# Designing a minibinder against an FMN-binding protein

The binder covers a surface of the FMN-binding protein from *Paraclostridium bifermentans* where a strand runs into a loop of glycines, tyrosines and proline, beside a mostly polar helix face. The binder has 82 residues and meets this surface with a loop and its second and third helices.

Target sequence: MLTDINGSLDKYKFKDGTYTGVAYGYGPGLTVEIKVNENKVSDIKIVKHNEEGKKHYQRPMAMIPNEIIKNQSLEVDAVSGATYTSNGIVNAVKEALQQAIIK

Starting binder: MEKLAKKLIEKYRKYFPYPPPFPANFSEELKEELEKDAKIGWKKIRKEVEGLSEEEGGEVMSIVSQILVKMGRELAEKIKNQ

Folding the sequences together gives this model.
């Protein structure tokens, strides 16, 4: 059973480390690598994806990771015209964090 | 929305015999074939939610994504332990 991680990250406890998260965005297999340090997400890299329409997915791939890190929150606005890719990135980060959560 | 997500997975289950993420010991050829099928199935599921609002469609698709990814991780754990 996976913990449903939503909103501000400071209400959860995470084990430090590097985690890989996967979700479906516009395509399957959108994969991120995240780093957790001192209960904060310090780095998010998109390491694999099957998103289509480069001019549409480039913006969420640039913006969403930075917004999560800046705000330490999964509550971010989807990029207009790229809702599936935006949601995919957030969900991949969530999926990675579920592996980091301290029970 | 969870009921609709589960119905969509059941309807298109044949496209996800092994949903990503894939085990590292799968050949690249097998990974390509499984990913090709997943792309087809996911596209069909996206089409099924086109009649919903953007918010409702996004929510359904996020739930489908979570379930499929969980299935893939559980299958990968079973293969690793064999």
């Amino acid at each position: 059973m996976l913990t449903d991680i939503n909103g501000s990250l400071d209400k959860y406890k995470f084990k430090d480390g590097t985690y890989t998260g996967v979700a479906y965005g516009y395509g399957p297999g959108l994969t991120v690598e995240i780093k957790v340090n001192e209960n904060k997400v310090s780095d998010i890299k998109i390491v694999k994806h099957n998103e289509e329409g480069k001019k549409h997915y480039q913006r969420p791939m640039a913006m969403i990771p930075n917004e999560i890190i800046k705000n330490q929150s999964l509550e971010v606005d989807a990029v207009s015209g790229a809702t599936y890719t935006s949601n995919g990135i957030v969900n991949a980060v969530k999926e990675a964090l579920q592996q980091a959560i301290i029970k | 929305m969870e009921k609709l997500a589960k119905k969509l997975i059941e309807k298109y289950r044949k496209y996800f015999p092994y949903p990503p993420p894939f085990p590292a010991n799968f050949s690249e050829e097998l990974k390509e074939e499984l990913e090709k099928d997943a792309k087809i199935g996911w596209k069909k599921i996206r089409k099924e939610v086109e009649g919903l609002s953007e918010e409702e469609g996004g929510e359904v698709m996020s739930i489908v994504s979570q379930i499929l990814v969980k299935m893939g991780r559980e299958l990968a754990e079973k293969i690793k332990n064999q």

All structures here are computed, and every statement about binding comes from a prediction of the interface, not a measurement. Each candidate is built on the current lead, the best design so far, and compared with it.

## The binder loop and its surroundings

The first candidate carries P20F and V49I. Binder P20 rests against target Y24, while V49 only grazes target Y84. The pair is expected to enhance affinity greatly and becomes the current lead. F20 spreads across target V22, Y24, P28 and G29, and its backbone hydrogen-bonds to Y24. Binder W42 also reaches target P28. An aromatic ring suits this largely nonpolar patch and is the likelier cause, since I49 still only grazes the target, but neither substitution is tested alone.

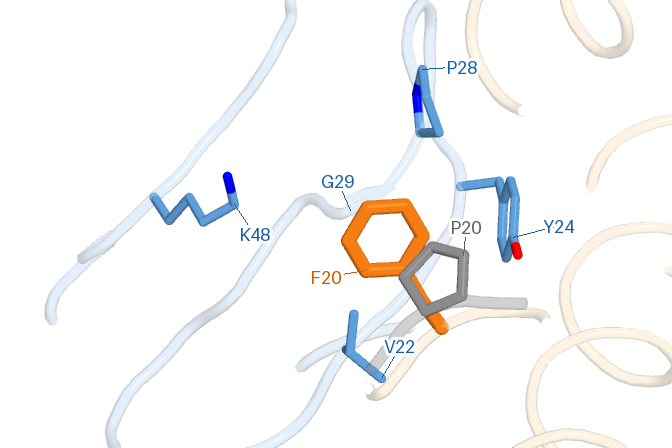
P20F beside target V22, Y24, P28 and G29, with the old side chain in gray, the new one in orange and target residues in blue. In every panel, a dashed line is a polar contact in that particular model; the discussion ignores those that don't recur across predictions.

D37E, I45M and K47E alter helix 2 at positions with no steady target contact. Predicted affinity is about the same, and the lead stays. The new side chains also remain clear of the target, and small contact shifts elsewhere bring no net benefit.

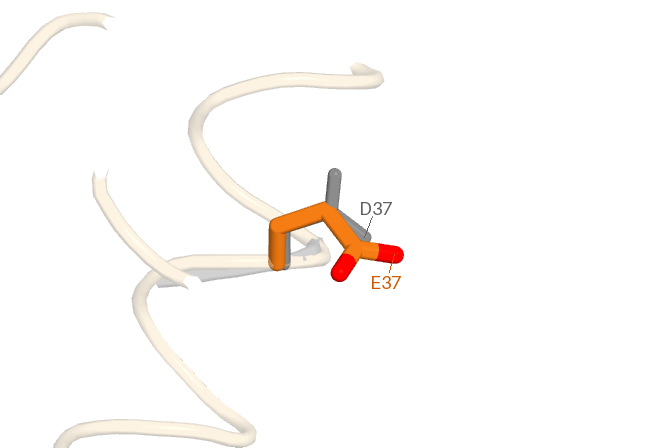
D37E, with no target residue near enough to draw.

The next candidate combines F16L, S62E and Q66K. Binder F16 lies against target Y24, S62 hydrogen-bonds to target N91, and Q66 brushes N91 and K94. It is expected to be a weaker binder and is dropped. E62 and K66 form salt bridges with target K94 and D4, respectively, but E62 also sits near the negative D4 and loses the hydrogen bond, while L16 leaves the target. These costs may outweigh the exposed ion pairs, which must compete with water.

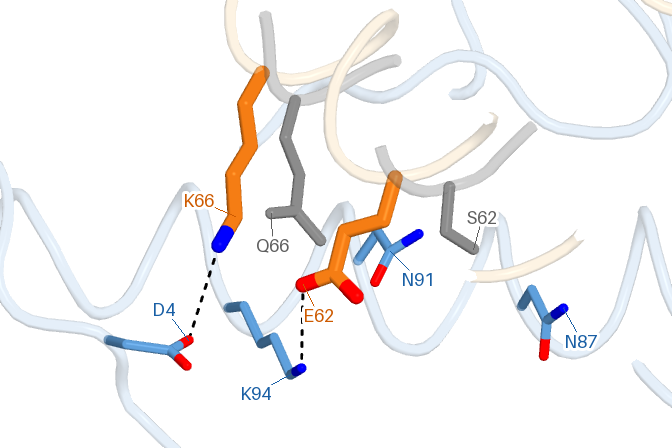
S62E and Q66K near target D4, N87, N91 and K94.

K7E, P19A and V64A follow. Of the old residues, only P19 reaches the target, lightly, at Y24. Predicted affinity increases, and all three pass into the current lead. A19 keeps that light touch; binder I49 settles against target Y84, while F16 eases away from Y24. The substituted residues make no new contacts, so any effect is probably indirect, perhaps through loop shape or helix packing.

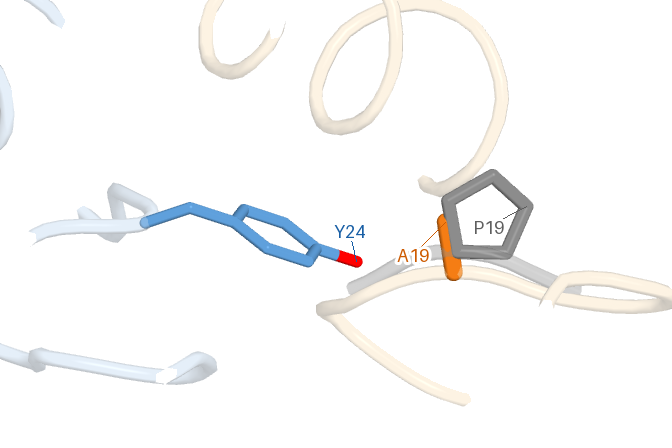
P19A next to target Y24.

## Around target Y24 and Y26

Binder W42 lies against target Y24, G27 and P28 and hydrogen-bonds to the backbone of G25 and Y26. M61 contacts target Y84, and R73 bonds to the target's T20 backbone and E95. Replacing them through W42H, M61F and R73H is expected to reduce affinity sharply, so the lead stands. H42 and F61 keep the same partners, while H73 trades the salt bridge for a hydrogen bond to E95 and loses T20. Histidine may cover the target loop less fully than tryptophan, though the substitutions cannot be separated.

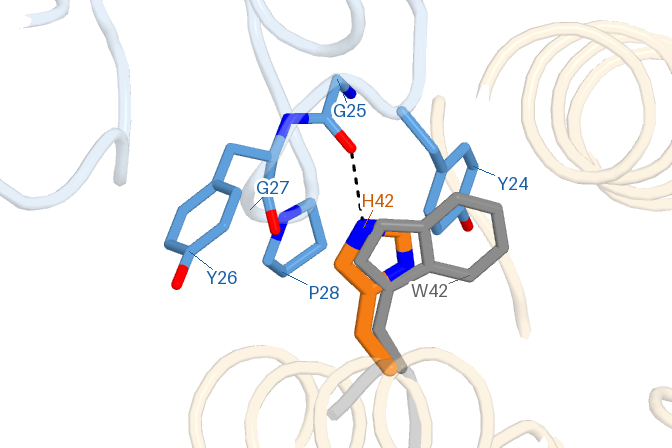
W42H against the target stretch from Y24 to P28.

In K39H, S65D and L68I, the outgoing K39 touches target P28 and hydrogen-bonds to N50, while S65 and L68 flank target Y24, the serine bonding to its backbone. The set is expected to hurt considerably and is discarded. H39 loses the N50 bond. I68 still meets Y24, and D65 keeps the backbone bond while adding target A23 and N91. One possible cost is partly burying aspartate's charge without a positive partner.

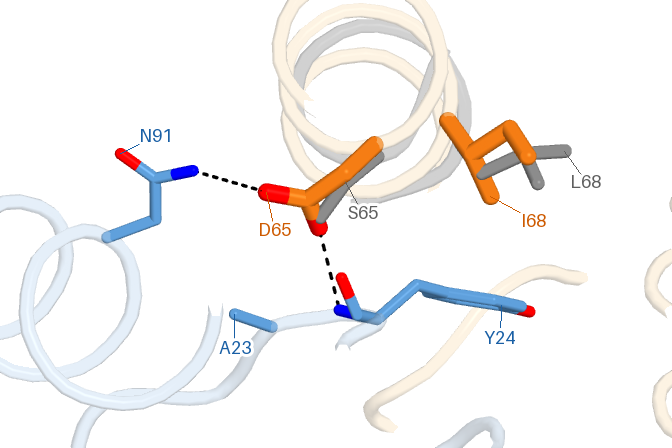
S65D and L68I near target A23, Y24 and N91.

A24E and K36E place negative charge at binder positions without steady target contact. Predicted affinity hardly moves, and neither is kept. Both glutamates stay off the interface, which probably explains the indifference.

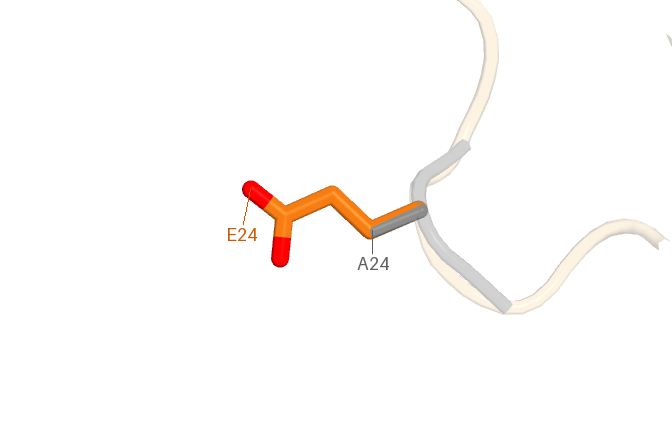
A24E, with no target residue within drawing range.

F20L and R46M change the binder's ring on the V22 patch and the arginine that contacts target Y26 and Y84 while bonding to the Y26 backbone. This candidate is expected to be a much weaker binder and is set aside. L20 retains target Y24 and P28 but misses V22 and G29. M46 touches both of arginine's tyrosines but cannot donate its hydrogen bond. Either loss could matter.

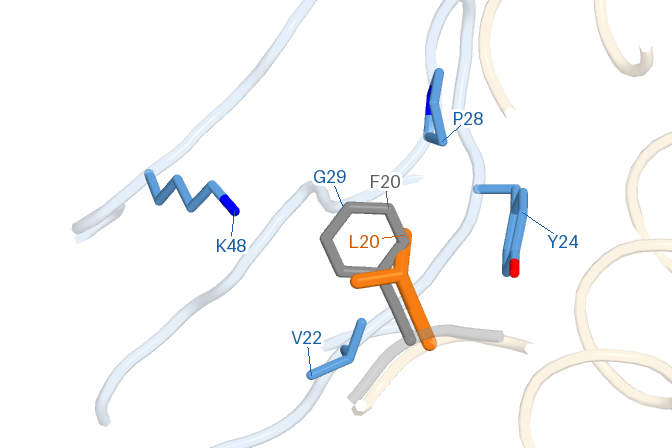
F20L beside target V22, Y24, P28 and G29.

F20R, P21F and I49V replace the binder loop residues that share target V22, plus the isoleucine against target Y84. Predicted affinity decreases steeply, leaving the lead in place. Neither R20 nor F21 holds a steady contact, and V49 only skims Y84. The loop appears to disengage, perhaps because it gains a charge and loses a shape-restraining proline together.

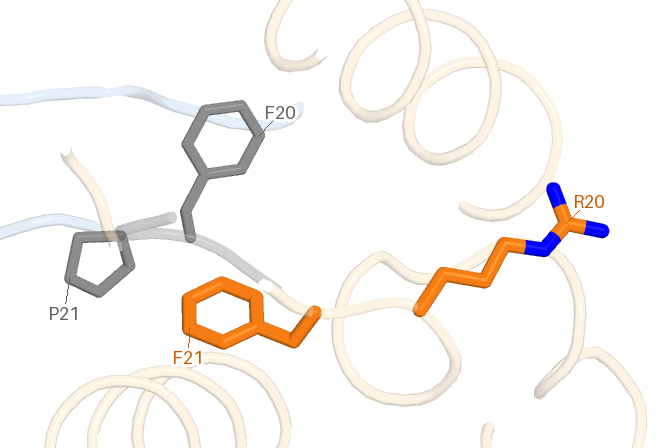
F20R and P21F, with the old binder overlaid on the new pose and no target residue close enough to draw.

## The strand and the flanking tyrosines

S65G and R73E remove the serine bonded to the target's Y24 backbone and the arginine bonded to its T20 backbone and E95. Affinity is expected to stay much the same, and the lead is retained. G65 scarcely reaches Y24, and E73 lies near the like-charged E95. Elsewhere, binder E54 bonds to the target's G81 backbone and Q66 meets target N91, while I49 slips from Y84. Either the lost bonds contribute little or other changes offset them.

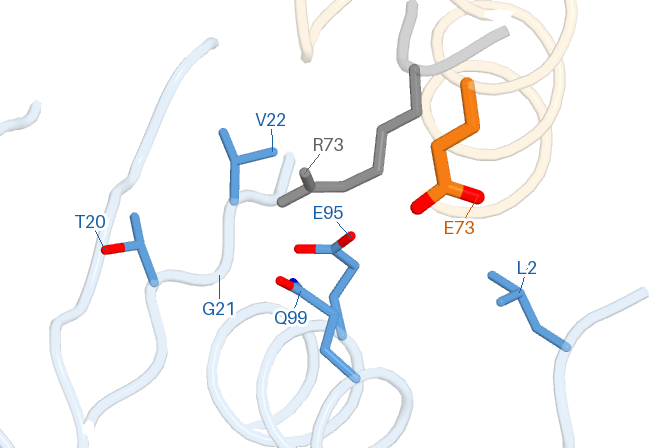
R73E near target T20, V22, E95 and Q99.

The following candidate has F20W, Q66N and R73K, replacing the ring on the V22 patch, a glutamine at the interface rim, and the arginine paired with target E95. It is expected to reduce affinity greatly and goes no further. W20 keeps all of phenylalanine's partners, N66 has no steady contact, and K73 retains the salt bridge but not the T20 bond. Since the previous candidate tolerates losing that bond, a poorer fit of the larger ring is plausible, but the contacts do not explain the size of the drop.

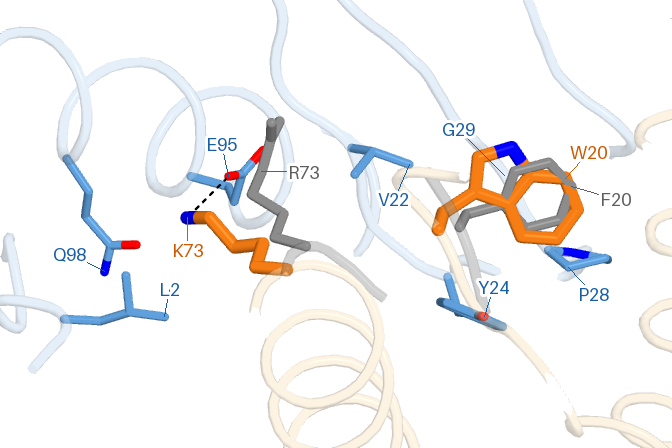
F20W and R73K with target V22, Y24, P28, G29 and E95.

R46Y and L68M act on the arginine bonded to the target's Y26 backbone and the leucine against Y24. Together they are expected to hurt, and neither is adopted. Y46 still contacts target Y26 and Y84, M68 still contacts Y24, and binder K43 gains a salt bridge with target E52. As with methionine at position 46, the backbone hydrogen bond disappears, suggesting that packing alone does not replace it.

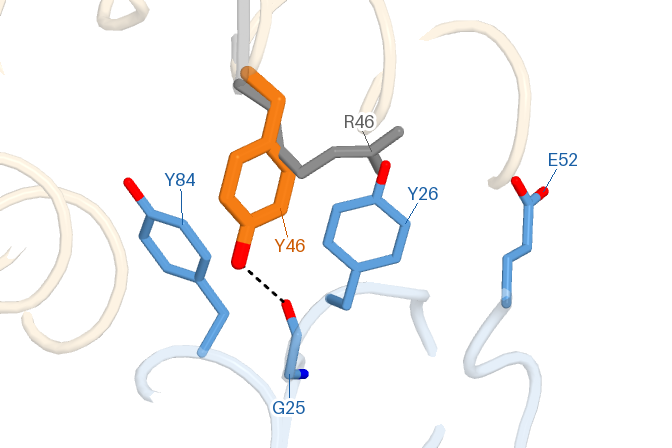
R46Y among target G25, Y26, E52 and Y84.

Y12F, A24E and E29K all fall at binder positions with no steady target contact. The candidate is expected to be a stronger binder and becomes the current lead. None of the new residues engages the target, so contacts offer no explanation. A24E makes no evident difference in its earlier pairing, which points tentatively to Y12F or E29K acting through the binder's fold or charge.

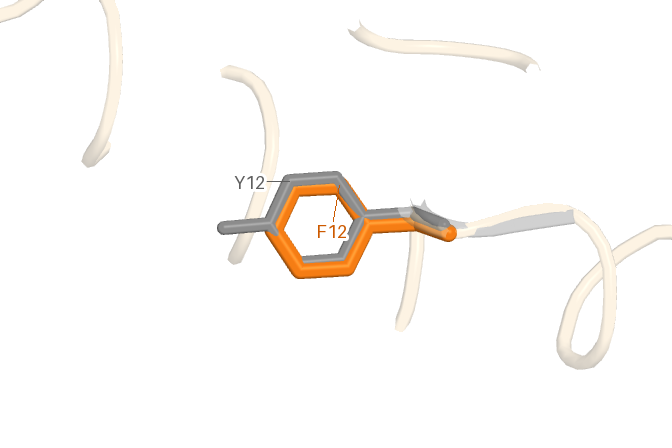
Y12F, with no target residue close enough to show.

## The polar rim and the nonpolar patch

Binder E35 forms a salt bridge with target K48 and a hydrogen bond with N50, while R46 holds the Y26 backbone. With E35M and R46E, predicted affinity decreases markedly, and the candidate is dropped. M35 touches only target P28, and E46 just brushes G25 and Y26. Binder F20 also loses P28, and I49 loses Y84. Removing polar anchors on both sides of the target loop probably loosens the surrounding packing.

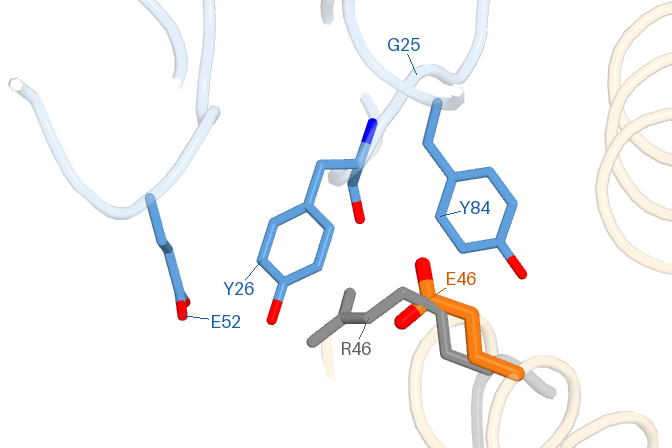
R46E near target G25, Y26, E52 and Y84.

F20N, R46E and L68F alter the ring covering target V22 through G29, the arginine at Y26 and the leucine at Y24. The combination is expected to hurt badly and is not retained. N20 hydrogen-bonds to target Y24 but leaves the rest of the patch, E46 keeps only Y84, and F68 stays against Y24. Binder P21, W42 and I49 also shed contacts. An added hydrogen bond seems a poor exchange for this much lost surface.

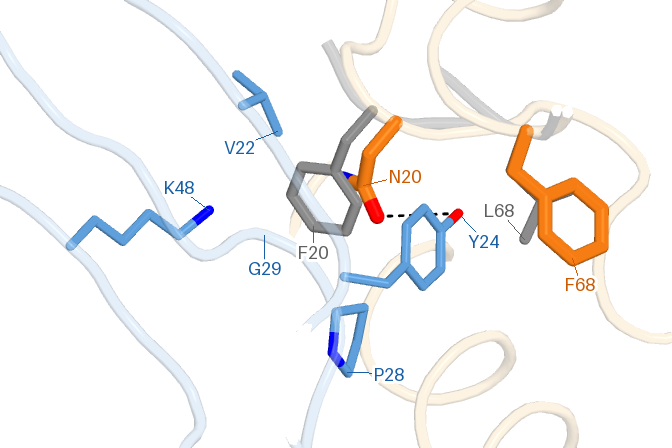
F20N and L68F with target V22, Y24, P28 and G29.

F20R returns with E35Q and K39R, which replace the residues bonded to target N50, with E35 also pairing with K48. A much weaker binder is predicted, so the lead holds. Here R20 does contact target V22, Y24 and G29, though not P28. Q35 and R39 both keep the N50 bonds, but the salt bridge is gone. Adding positive charge near target K48 while removing its acidic partner may be costly.

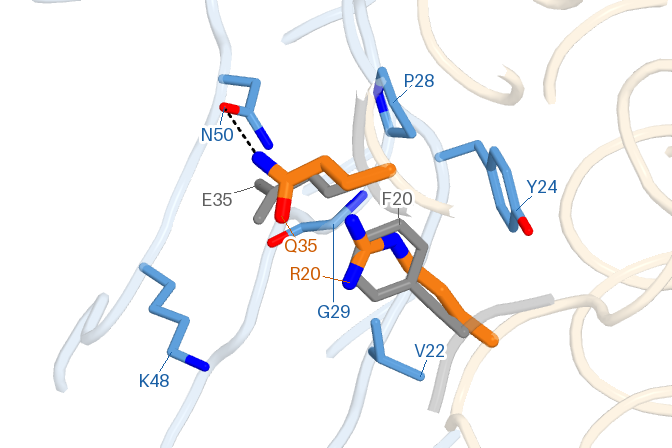
F20R and E35Q near target V22, Y24, P28, K48 and N50.

F16W and R73F put new aromatics where F16 grazes target Y24 and R73 bonds to target T20 and E95. They are expected to reduce affinity and are left behind. W16 finds no steady contact, and F73 leans on E95 without polar bonds. Given the earlier tolerance of R73E, those missing bonds are an incomplete explanation; the added bulk may fit poorly.

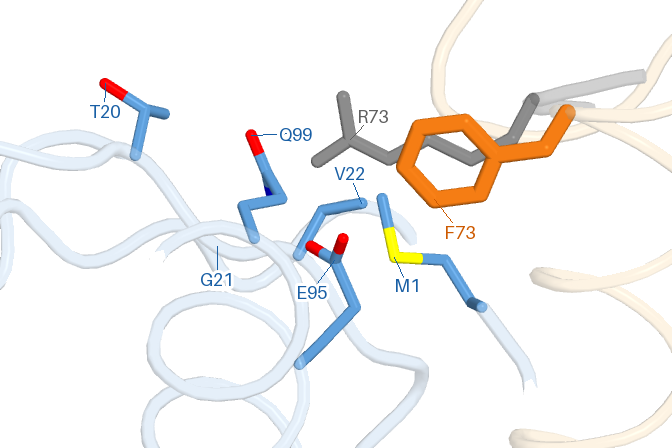
R73F near target T20, V22, E95 and Q99.

R13K, F20L and G57Q change a noncontacting arginine, the ring on the V22 patch and a glycine just within reach of target Y84. Predicted affinity decreases substantially, and the lead is unchanged. K13 stays off the target, and L20 again misses V22. Q57 contacts and hydrogen-bonds to Y84, while binder I49 loses it. The repeated result with leucine suggests that hydrophobicity alone is insufficient at position 20, although Q57 may also crowd the site.

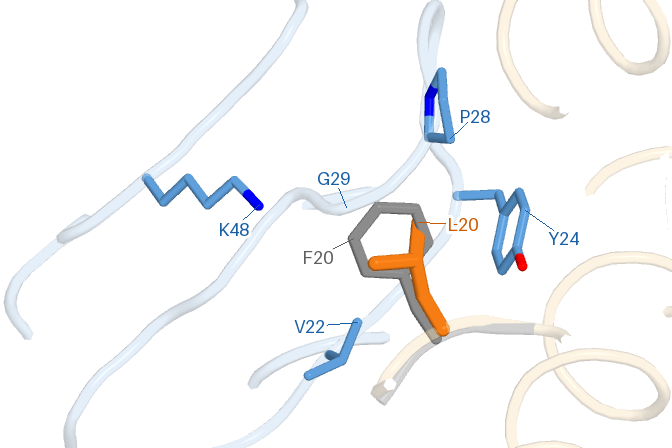
F20L with target V22, Y24, P28 and G29.

A38H and V69L enlarge the alanine against target P28 and the valine against target V22, Y24 and E95. The pair is expected to hurt and is not carried forward. H38 adds a hydrogen bond to target Y24, L69 exchanges E95 for A23, and binder E54 gains backbone bonds to target G81, A82 and T83. Binder R73 loses its T20 bond. The larger side chains may shift an already close fit.

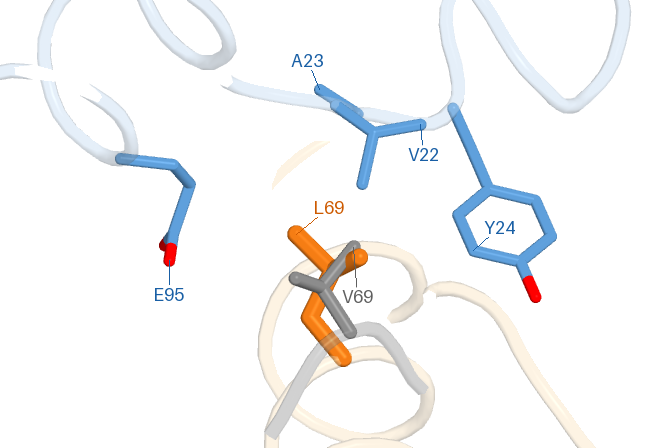
V69L against target V22, A23, Y24 and E95.

## What the target asks of a binder

The best design overall is the lead formed by Y12F, A24E and E29K, which also inherits P20F, V49I, K7E, P19A and V64A. Its modelled interface is confident, and it is expected to be a much stronger binder than the starting design.

Final binder: MEKLAKELIEKFRKYFPYAFPFPENFSEKLKEELEKDAKIGWKKIRKEIEGLSEEEGGEVMSIASQILVKMGRELAEKIKNQ

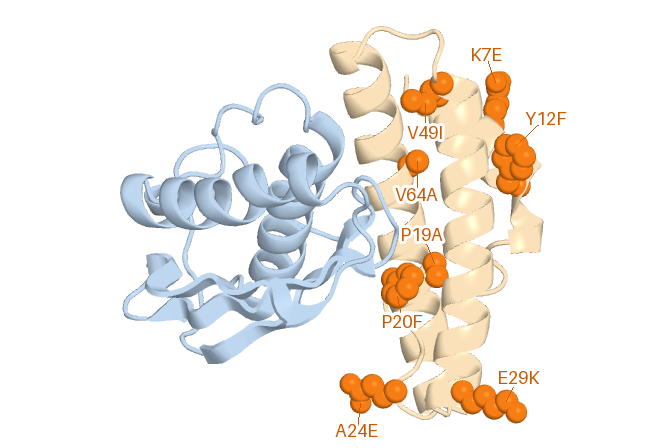
The final complex, with the target in pale blue, the binder in pale orange and side chains that differ from the start as orange spheres.

The predictions favor enclosing target Y24 and its neighboring strand and loop with closely fitted side chains. Phenylalanine is preferred at binder position 20, supported by P21, a small A38, the broad ring of W42, and aliphatic L68 and V69. Binder I49 and M61 provide nonpolar cover for target Y84.

Around this center, they favor arginine at binder position 46 for the target's Y26 backbone, glutamate at 35 for K48 and N50, and K39 as a further donor to N50. Binder E54, S62, S65 and R73 add polar contacts, though the last two can be replaced together with little predicted change.

Because substitutions come in groups, these preferences remain inferences. The predictions argue against smaller, larger or polar replacements for binder F20, losing the hydrogen bond from R46, an unpaired charge beside target Y24, and extra bulk at positions 38 and 69. New salt bridges or hydrogen bonds are not expected to help when they disturb the existing fit.